The target is a bacterial polymerase nucleotidyl transferase domain-containing protein.

Target sequence: MIDVEKEIQSIADQIIEKYRPEKIILFGSAARGEFTPDSDVDLLIVKKNTPLYGIDRMRELRKLIKRRISADFLVYRPEEMEKRLQMGDPFLRAILAEGKVLYG

Starting minibinder: QREAKERKMERFKSLYVEFIRKLLGELYTEEVKRIVESIASRSVYVLSRAKSPEAFPLFFSAMQALFEAAVEIKKSQ

Modelled complex:
Amino acid sequence: MIDVEKEIQSIADQIIEKYRPEKIILFGSAARGEFTPDSDVDLLIVKKNTPLYGIDRMRELRKLIKRRISADFLVYRPEEMEKRLQMGDPFLRAILAEGKVLYG
Amino acid sequence: QREAKERKMERFKSLYVEFIRKLLGELYTEEVKRIVESIASRSVYVLSRAKSPEAFPLFFSAMQALFEAAVEIKKSQ
Repeated sequence: MIDVEKEIQSIADQIIEKYRPEKIILFGSAARGEFTPDSDVDLLIVKKNTPLYGIDRMRELRKLIKRRISADFLVYRPEEMEKRLQMGDPFLRAILAEGKVLYG
Repeated sequence: QREAKERKMERFKSLYVEFIRKLLGELYTEEVKRIVESIASRSVYVLSRAKSPEAFPLFFSAMQALFEAAVEIKKSQ
């Protein structure tokens, strides 16, 4: 049985070392203490100087880290996150409300 | 696993669709409603069943694109 908390920390440590983000926020079921075997680990990453499209950011990040459980990575530039929060983006508001800051 | 992904996507779809409805107000006509809800529901159906690790980021991109389109419609008024 994989220790989910240790795996999350391992993923976060790799992202910090290899990707050098501004912030990492854990959200979703793991952040709510509701993780199940069917769940993904959900991470929002704030990072400067990223490709234009989020899918390319995620592909880039997936190549850099090794993981033993399924994980979803969502990458925002700082200015994108600020703009969307000012516009009332319900997704980002939910993440910030229920998420756990792991770094930054 | 598939059911958990579908429920996660449904939760976020509902947040975006409700926000778009509120943002557009009277601009959320029956035609706009049909388009938004069709794209959003189809995105959940297709992507929650995909085996690709890119399924969730594609779903997220689709919801953001709908949101951005709604913002543009609002601005054009």

All structures and binding effects described here are computed, not measured.

## Tyrosine at position 8

The starting binder is the first template, the best design so far, on which each variant is built. This variant has tyrosine in place of Lys8, which forms salt bridges from the binder's first helix to target Asp40, Asp42 and Asp72. Predicted binding is far weaker, and no reliable bound arrangement emerges. A bulky, neutral ring probably cannot replace a positive charge among clustered carboxylates.

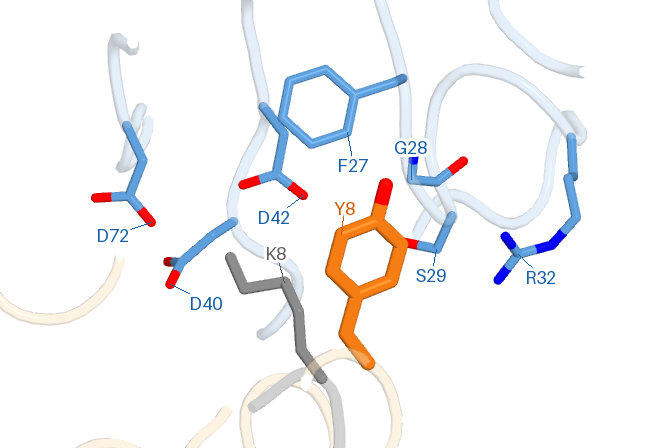
Tyrosine (orange) in place of binder Lys8 (gray), with target residues in blue, including Asp40, Asp42 and Asp72. Throughout, dashed lines are the polar contacts of just the one model drawn; the text goes by what most predictions agree on, which may be fewer bonds.

## Methionine at position 54

Methionine replaces Glu54, a third-helix residue that touches target Ile55 and pairs with target Arg59. The swap is predicted to be tolerated, and the template stands. Methionine loses the salt bridge but meets target Ile55 and Met58, so nonpolar contact may offset the loss.

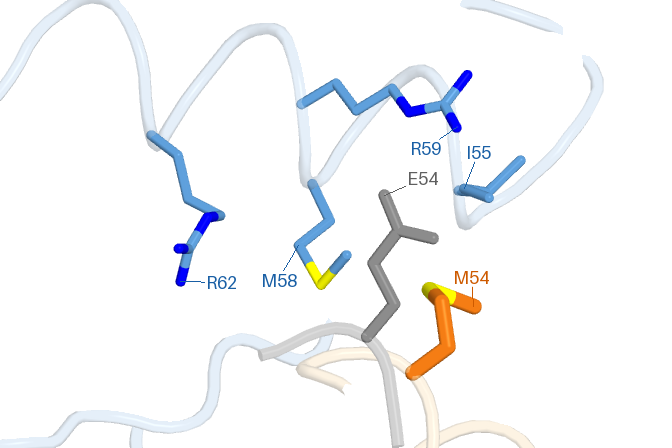
Methionine in place of binder Glu54, near target Ile55, Met58 and Arg59.

## Isoleucine at position 1

The binder's terminal Gln1 rests on target Asp38 and makes a backbone hydrogen bond to it. With isoleucine in its place, predicted affinity hardly moves. Isoleucine only grazes the aspartate, suggesting that this contact contributes little.

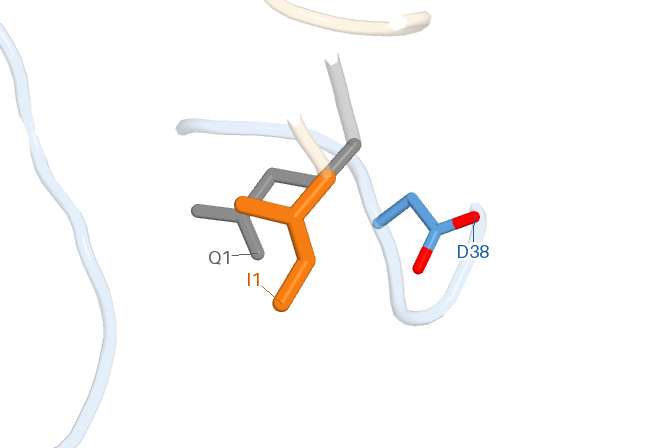
Isoleucine in place of binder Gln1, with target Asp38.

## Arginine at position 1

Arginine in place of Gln1 brings a positive side chain to target Asp38. Predicted binding is about the same. A salt bridge forms, and binder Gln64 gains a hydrogen bond to target Arg84. An ion pair at a mobile chain end may barely repay the cost of displacing water.

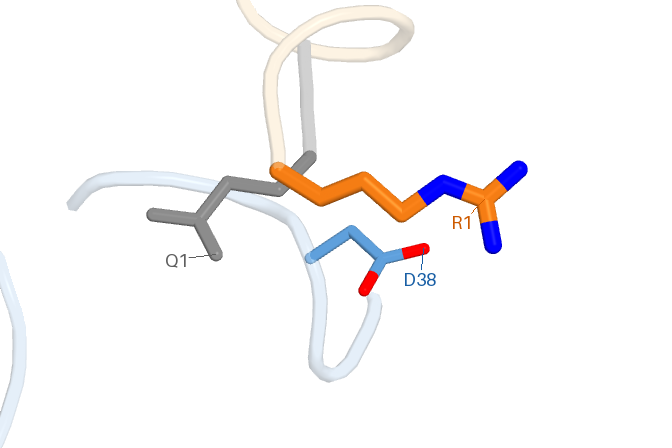
Arginine in place of binder Gln1, with target Asp38.

## Glutamate at position 16

Glutamate replaces Tyr16, which lies against target Asp89, Pro90 and Phe91 and hydrogen-bonds to the aspartate. This swap is predicted to be neutral. Glutamate pairs with target Arg84 but sits near the like charge of Asp89, while the binder loses packing on target Asp38 and a hydrogen bond to target Tyr76. The new salt bridge may balance these costs.

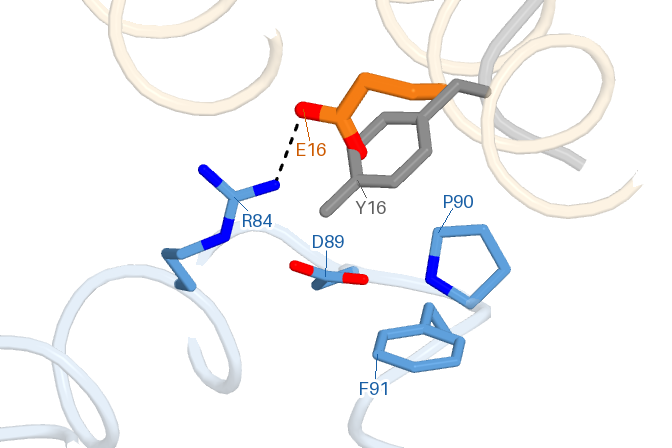
Glutamate in place of binder Tyr16, among target Arg84, Asp89, Pro90 and Phe91.

## Histidine at position 54

Histidine takes the place of Glu54, the partner of target Arg59. Predicted affinity is essentially unchanged. Like methionine, histidine contacts target Ile55 and Met58 without a salt bridge, which again appears dispensable.

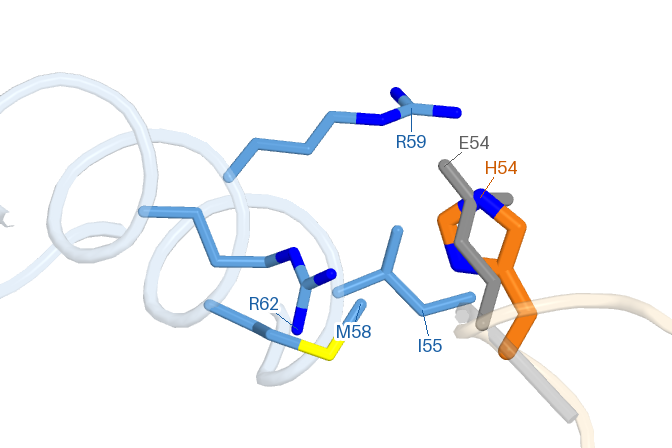
Histidine in place of binder Glu54, near target Ile55, Met58 and Arg59.

## Methionine at position 1

Methionine in place of Gln1, the neighbor of target Asp38, leaves predicted binding much as it was. Methionine finds no lasting partner, further evidence that the terminus matters little.

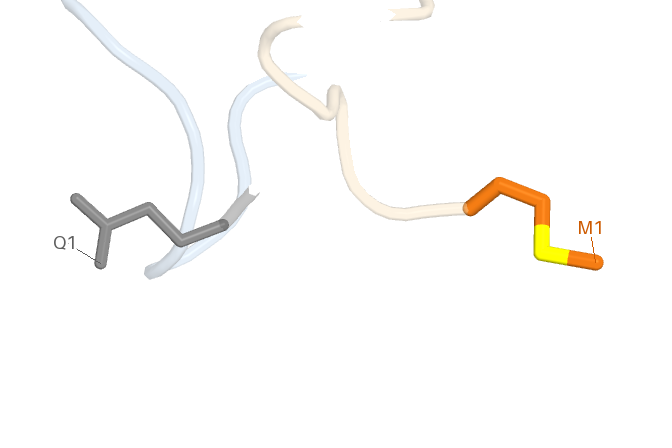
Methionine in place of binder Gln1, with the old binder overlaid on the new pose and no target residue near enough to draw.

## Valine at position 12

Valine replaces Phe12, which leans on target Phe91 from the first helix. Predicted affinity increases greatly, and this variant becomes the template. Valine keeps that contact, while binder Leu15 now also reaches Phe91 and binder Phe67 meets target Gly88. The smaller side chain probably relieves crowding and lets the binder settle closer.

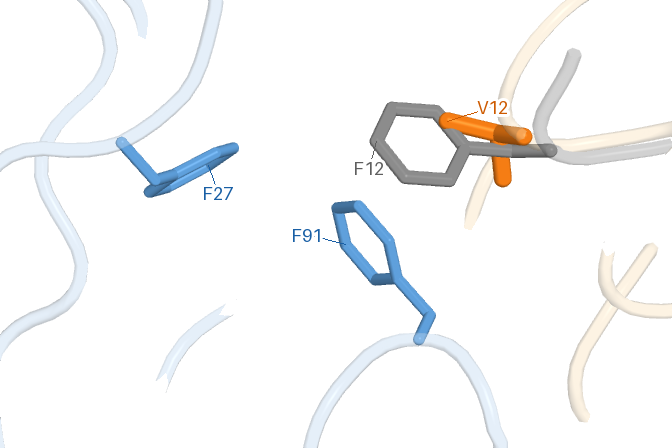
Valine in place of binder Phe12, with target Phe27 and Phe91.

## Lysine at position 15

On the Val12 template, lysine replaces Leu15, which touches target Phe91. Predicted binding is weaker, so leucine stays. Lysine still reaches the ring, but holding a charge beside this nonpolar surface is likely to be costly.

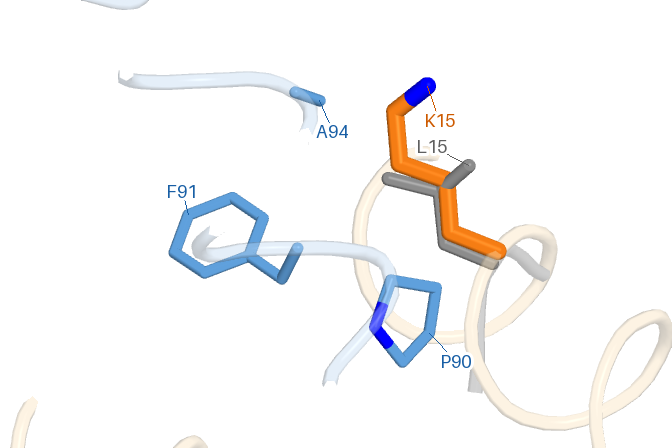
Lysine in place of binder Leu15, near target Pro90, Phe91 and Ala94.

## Serine at position 1

Serine in place of Gln1, which still lies against target Asp38, is predicted to be tolerated. Both its backbone and its hydroxyl hydrogen-bond to the aspartate, but competition from water may leave little net gain.

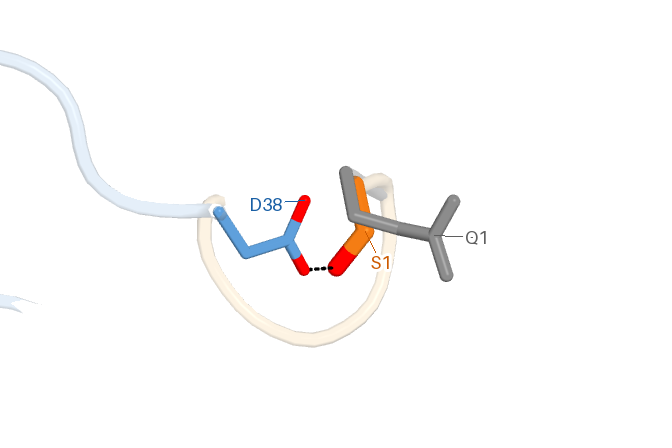
Serine in place of binder Gln1, with target Asp38.

## Glutamine at position 54

In this template, binder Glu54 touches target Ile55 and Met58 and pairs with Arg59. Glutamine in its place has little effect on predicted affinity. It retains only the Ile55 contact, suggesting that the others are worth little here.

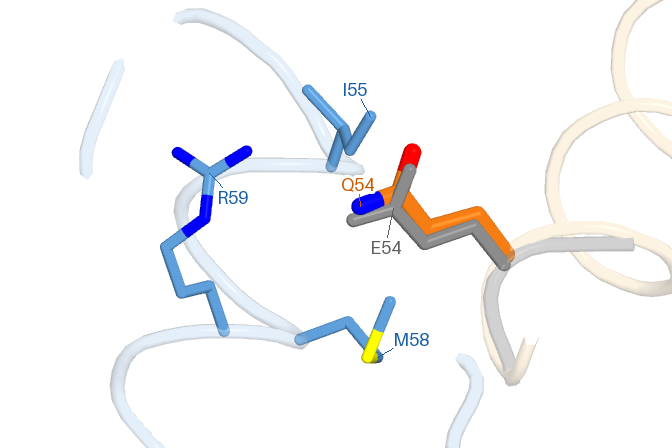
Glutamine in place of binder Glu54, near target Ile55, Met58 and Arg59.

## Leucine at position 12

Leucine in place of Val12 lengthens the side chain facing target Phe91. The swap is predicted to be damaging, and valine is kept. Leucine touches the same ring, so its partner alone does not explain the loss. Since phenylalanine also trails valine, the space probably suits a compact side chain.

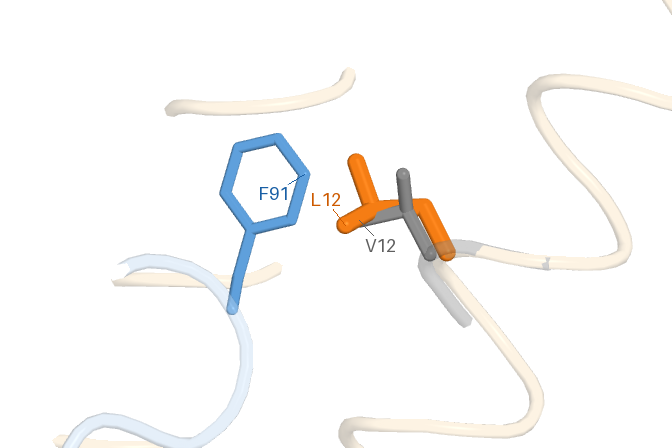
Leucine in place of binder Val12, against target Phe91.

## Isoleucine at position 56

Isoleucine replaces Phe56, a third-helix residue lying over the target's strands at Asp72 and Leu74. Predicted binding holds steady, and the template stands. Isoleucine keeps only Asp72, and binder Phe60 loses touch with target Tyr76. An aromatic ring seems optional at position 56.

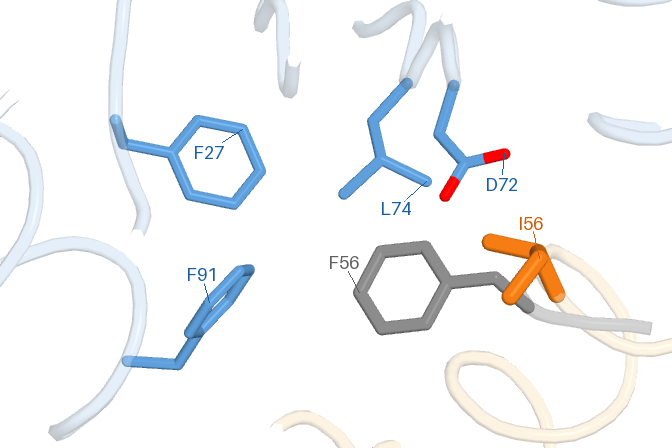
Isoleucine in place of binder Phe56, among target Phe27, Asp72, Leu74 and Phe91.

## Lysine at position 1

With lysine in place of Gln1, beside target Asp38, predicted affinity stays level. Lysine touches the aspartate without forming a salt bridge. As with arginine, added charge seems to offer little here.

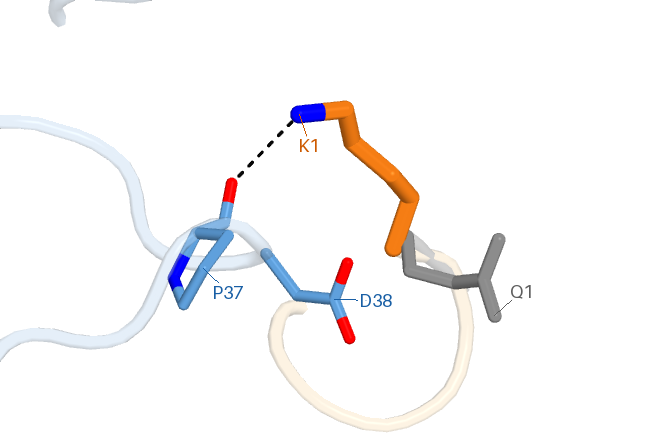
Lysine in place of binder Gln1, near target Pro37 and Asp38.

## Tyrosine at position 8, with Val12

Tyrosine again replaces Lys8, which still bridges target Asp40, Asp42 and Asp72. Predicted affinity decreases sharply, and lysine stays. Once more the binder cannot be placed with confidence, so the gain at position 12 apparently cannot make up for losing these salt bridges.

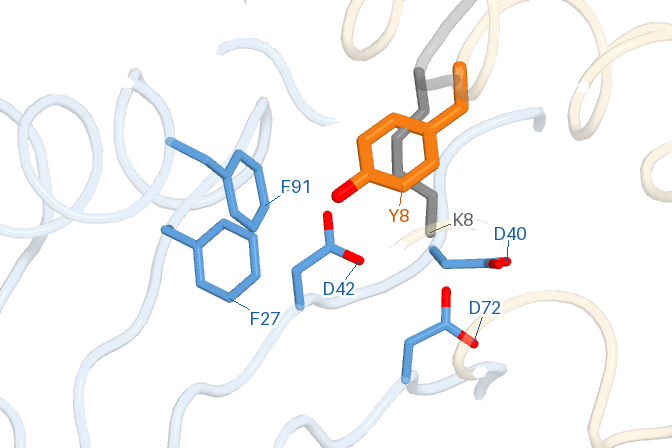
Tyrosine in place of binder Lys8, with target residues including Asp40, Asp42 and Asp72.

## Phenylalanine at position 57

Phenylalanine takes the place of Pro57, which touches target Met58 from early in the third helix. Predicted binding is stronger, and the swap joins Val12 in the template. The ring lies on target Gly54 and Ile55, while binder Leu58 loses its contact with Ile55. Glycine, lacking a side chain, probably leaves room for a flat ring against the target helix. Removing proline may also help the binder's own helix.

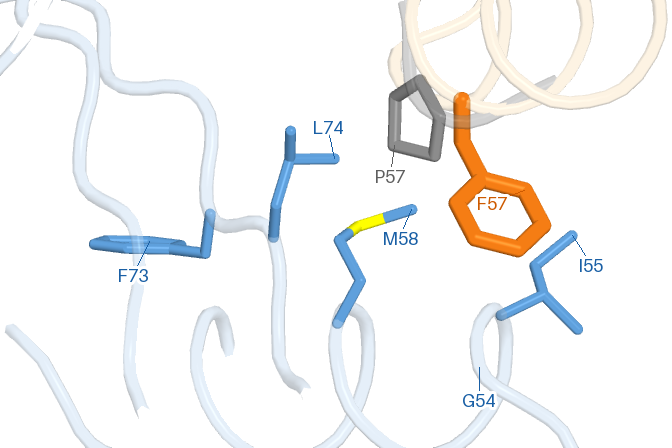
Phenylalanine in place of binder Pro57, near target Gly54, Ile55 and Met58.

## Histidine at position 1

Histidine replaces Gln1, which now only brushes target Asp38. The swap is predicted to make no appreciable difference. Histidine restores packing and the backbone hydrogen bond, but these again seem to count for little.

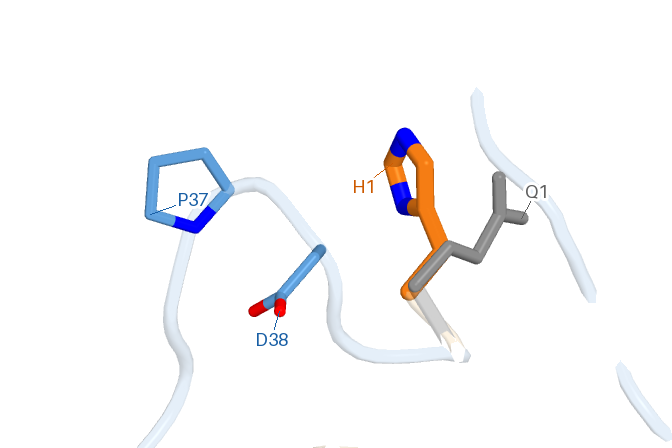
Histidine in place of binder Gln1, near target Pro37 and Asp38.

## Aspartate at position 68

Aspartate in place of Glu68 shortens the side chain paired with target Arg84. Predicted affinity is similar, and the template keeps glutamate. The salt bridge survives, perhaps because the flexible arginine accommodates either length.

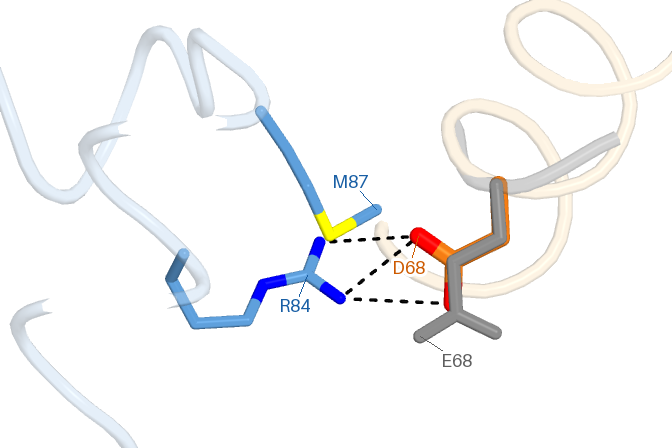
Aspartate in place of binder Glu68, with target Arg84 and Met87.

## Valine at position 60

Valine replaces Phe60, which sits among target Leu74, Tyr76 and Phe91. The swap is predicted to be advantageous and is carried forward. Valine touches only Phe91, but binder Phe56 now reaches target Phe27 and binder Gln1 rests on target Asp38. As at position 12, less bulk may let neighboring residues fit better.

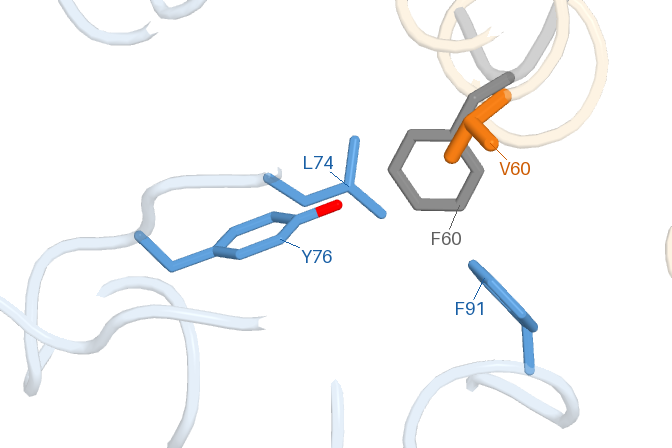
Valine in place of binder Phe60, among target Leu74, Tyr76 and Phe91.

## What the predictions favor

The best design combines Val12, Phe57 and Val60. Its interface is modelled with confidence, and its predicted binding is far stronger than that of the starting binder.

Final sequence: QREAKERKMERVKSLYVEFIRKLLGELYTEEVKRIVESIASRSVYVLSRAKSPEAFFLFVSAMQALFEAAVEIKKSQ

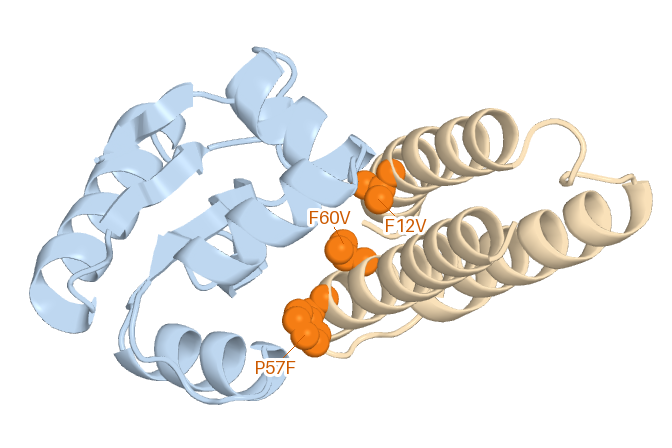
The final complex, with the target pale blue, the binder pale orange and side chains that differ from the start as orange spheres.

The predictions favor lysine at binder position 8, facing target Asp40, Asp42 and Asp72. Around target Phe91 they favor nonpolar side chains of the right size: compact valines at binder positions 12 and 60, and leucine at 15. At binder position 57 they prefer phenylalanine to proline, with its ring over target Gly54 and Ile55.

Binder positions 1 and 54 accept varied chemistry, and 16, 56 and 68 each tolerate the one alternative tried. The choices to avoid, by these predictions, are a neutral ring at position 8, a positive charge at 15, and bulky side chains at 12 and 60.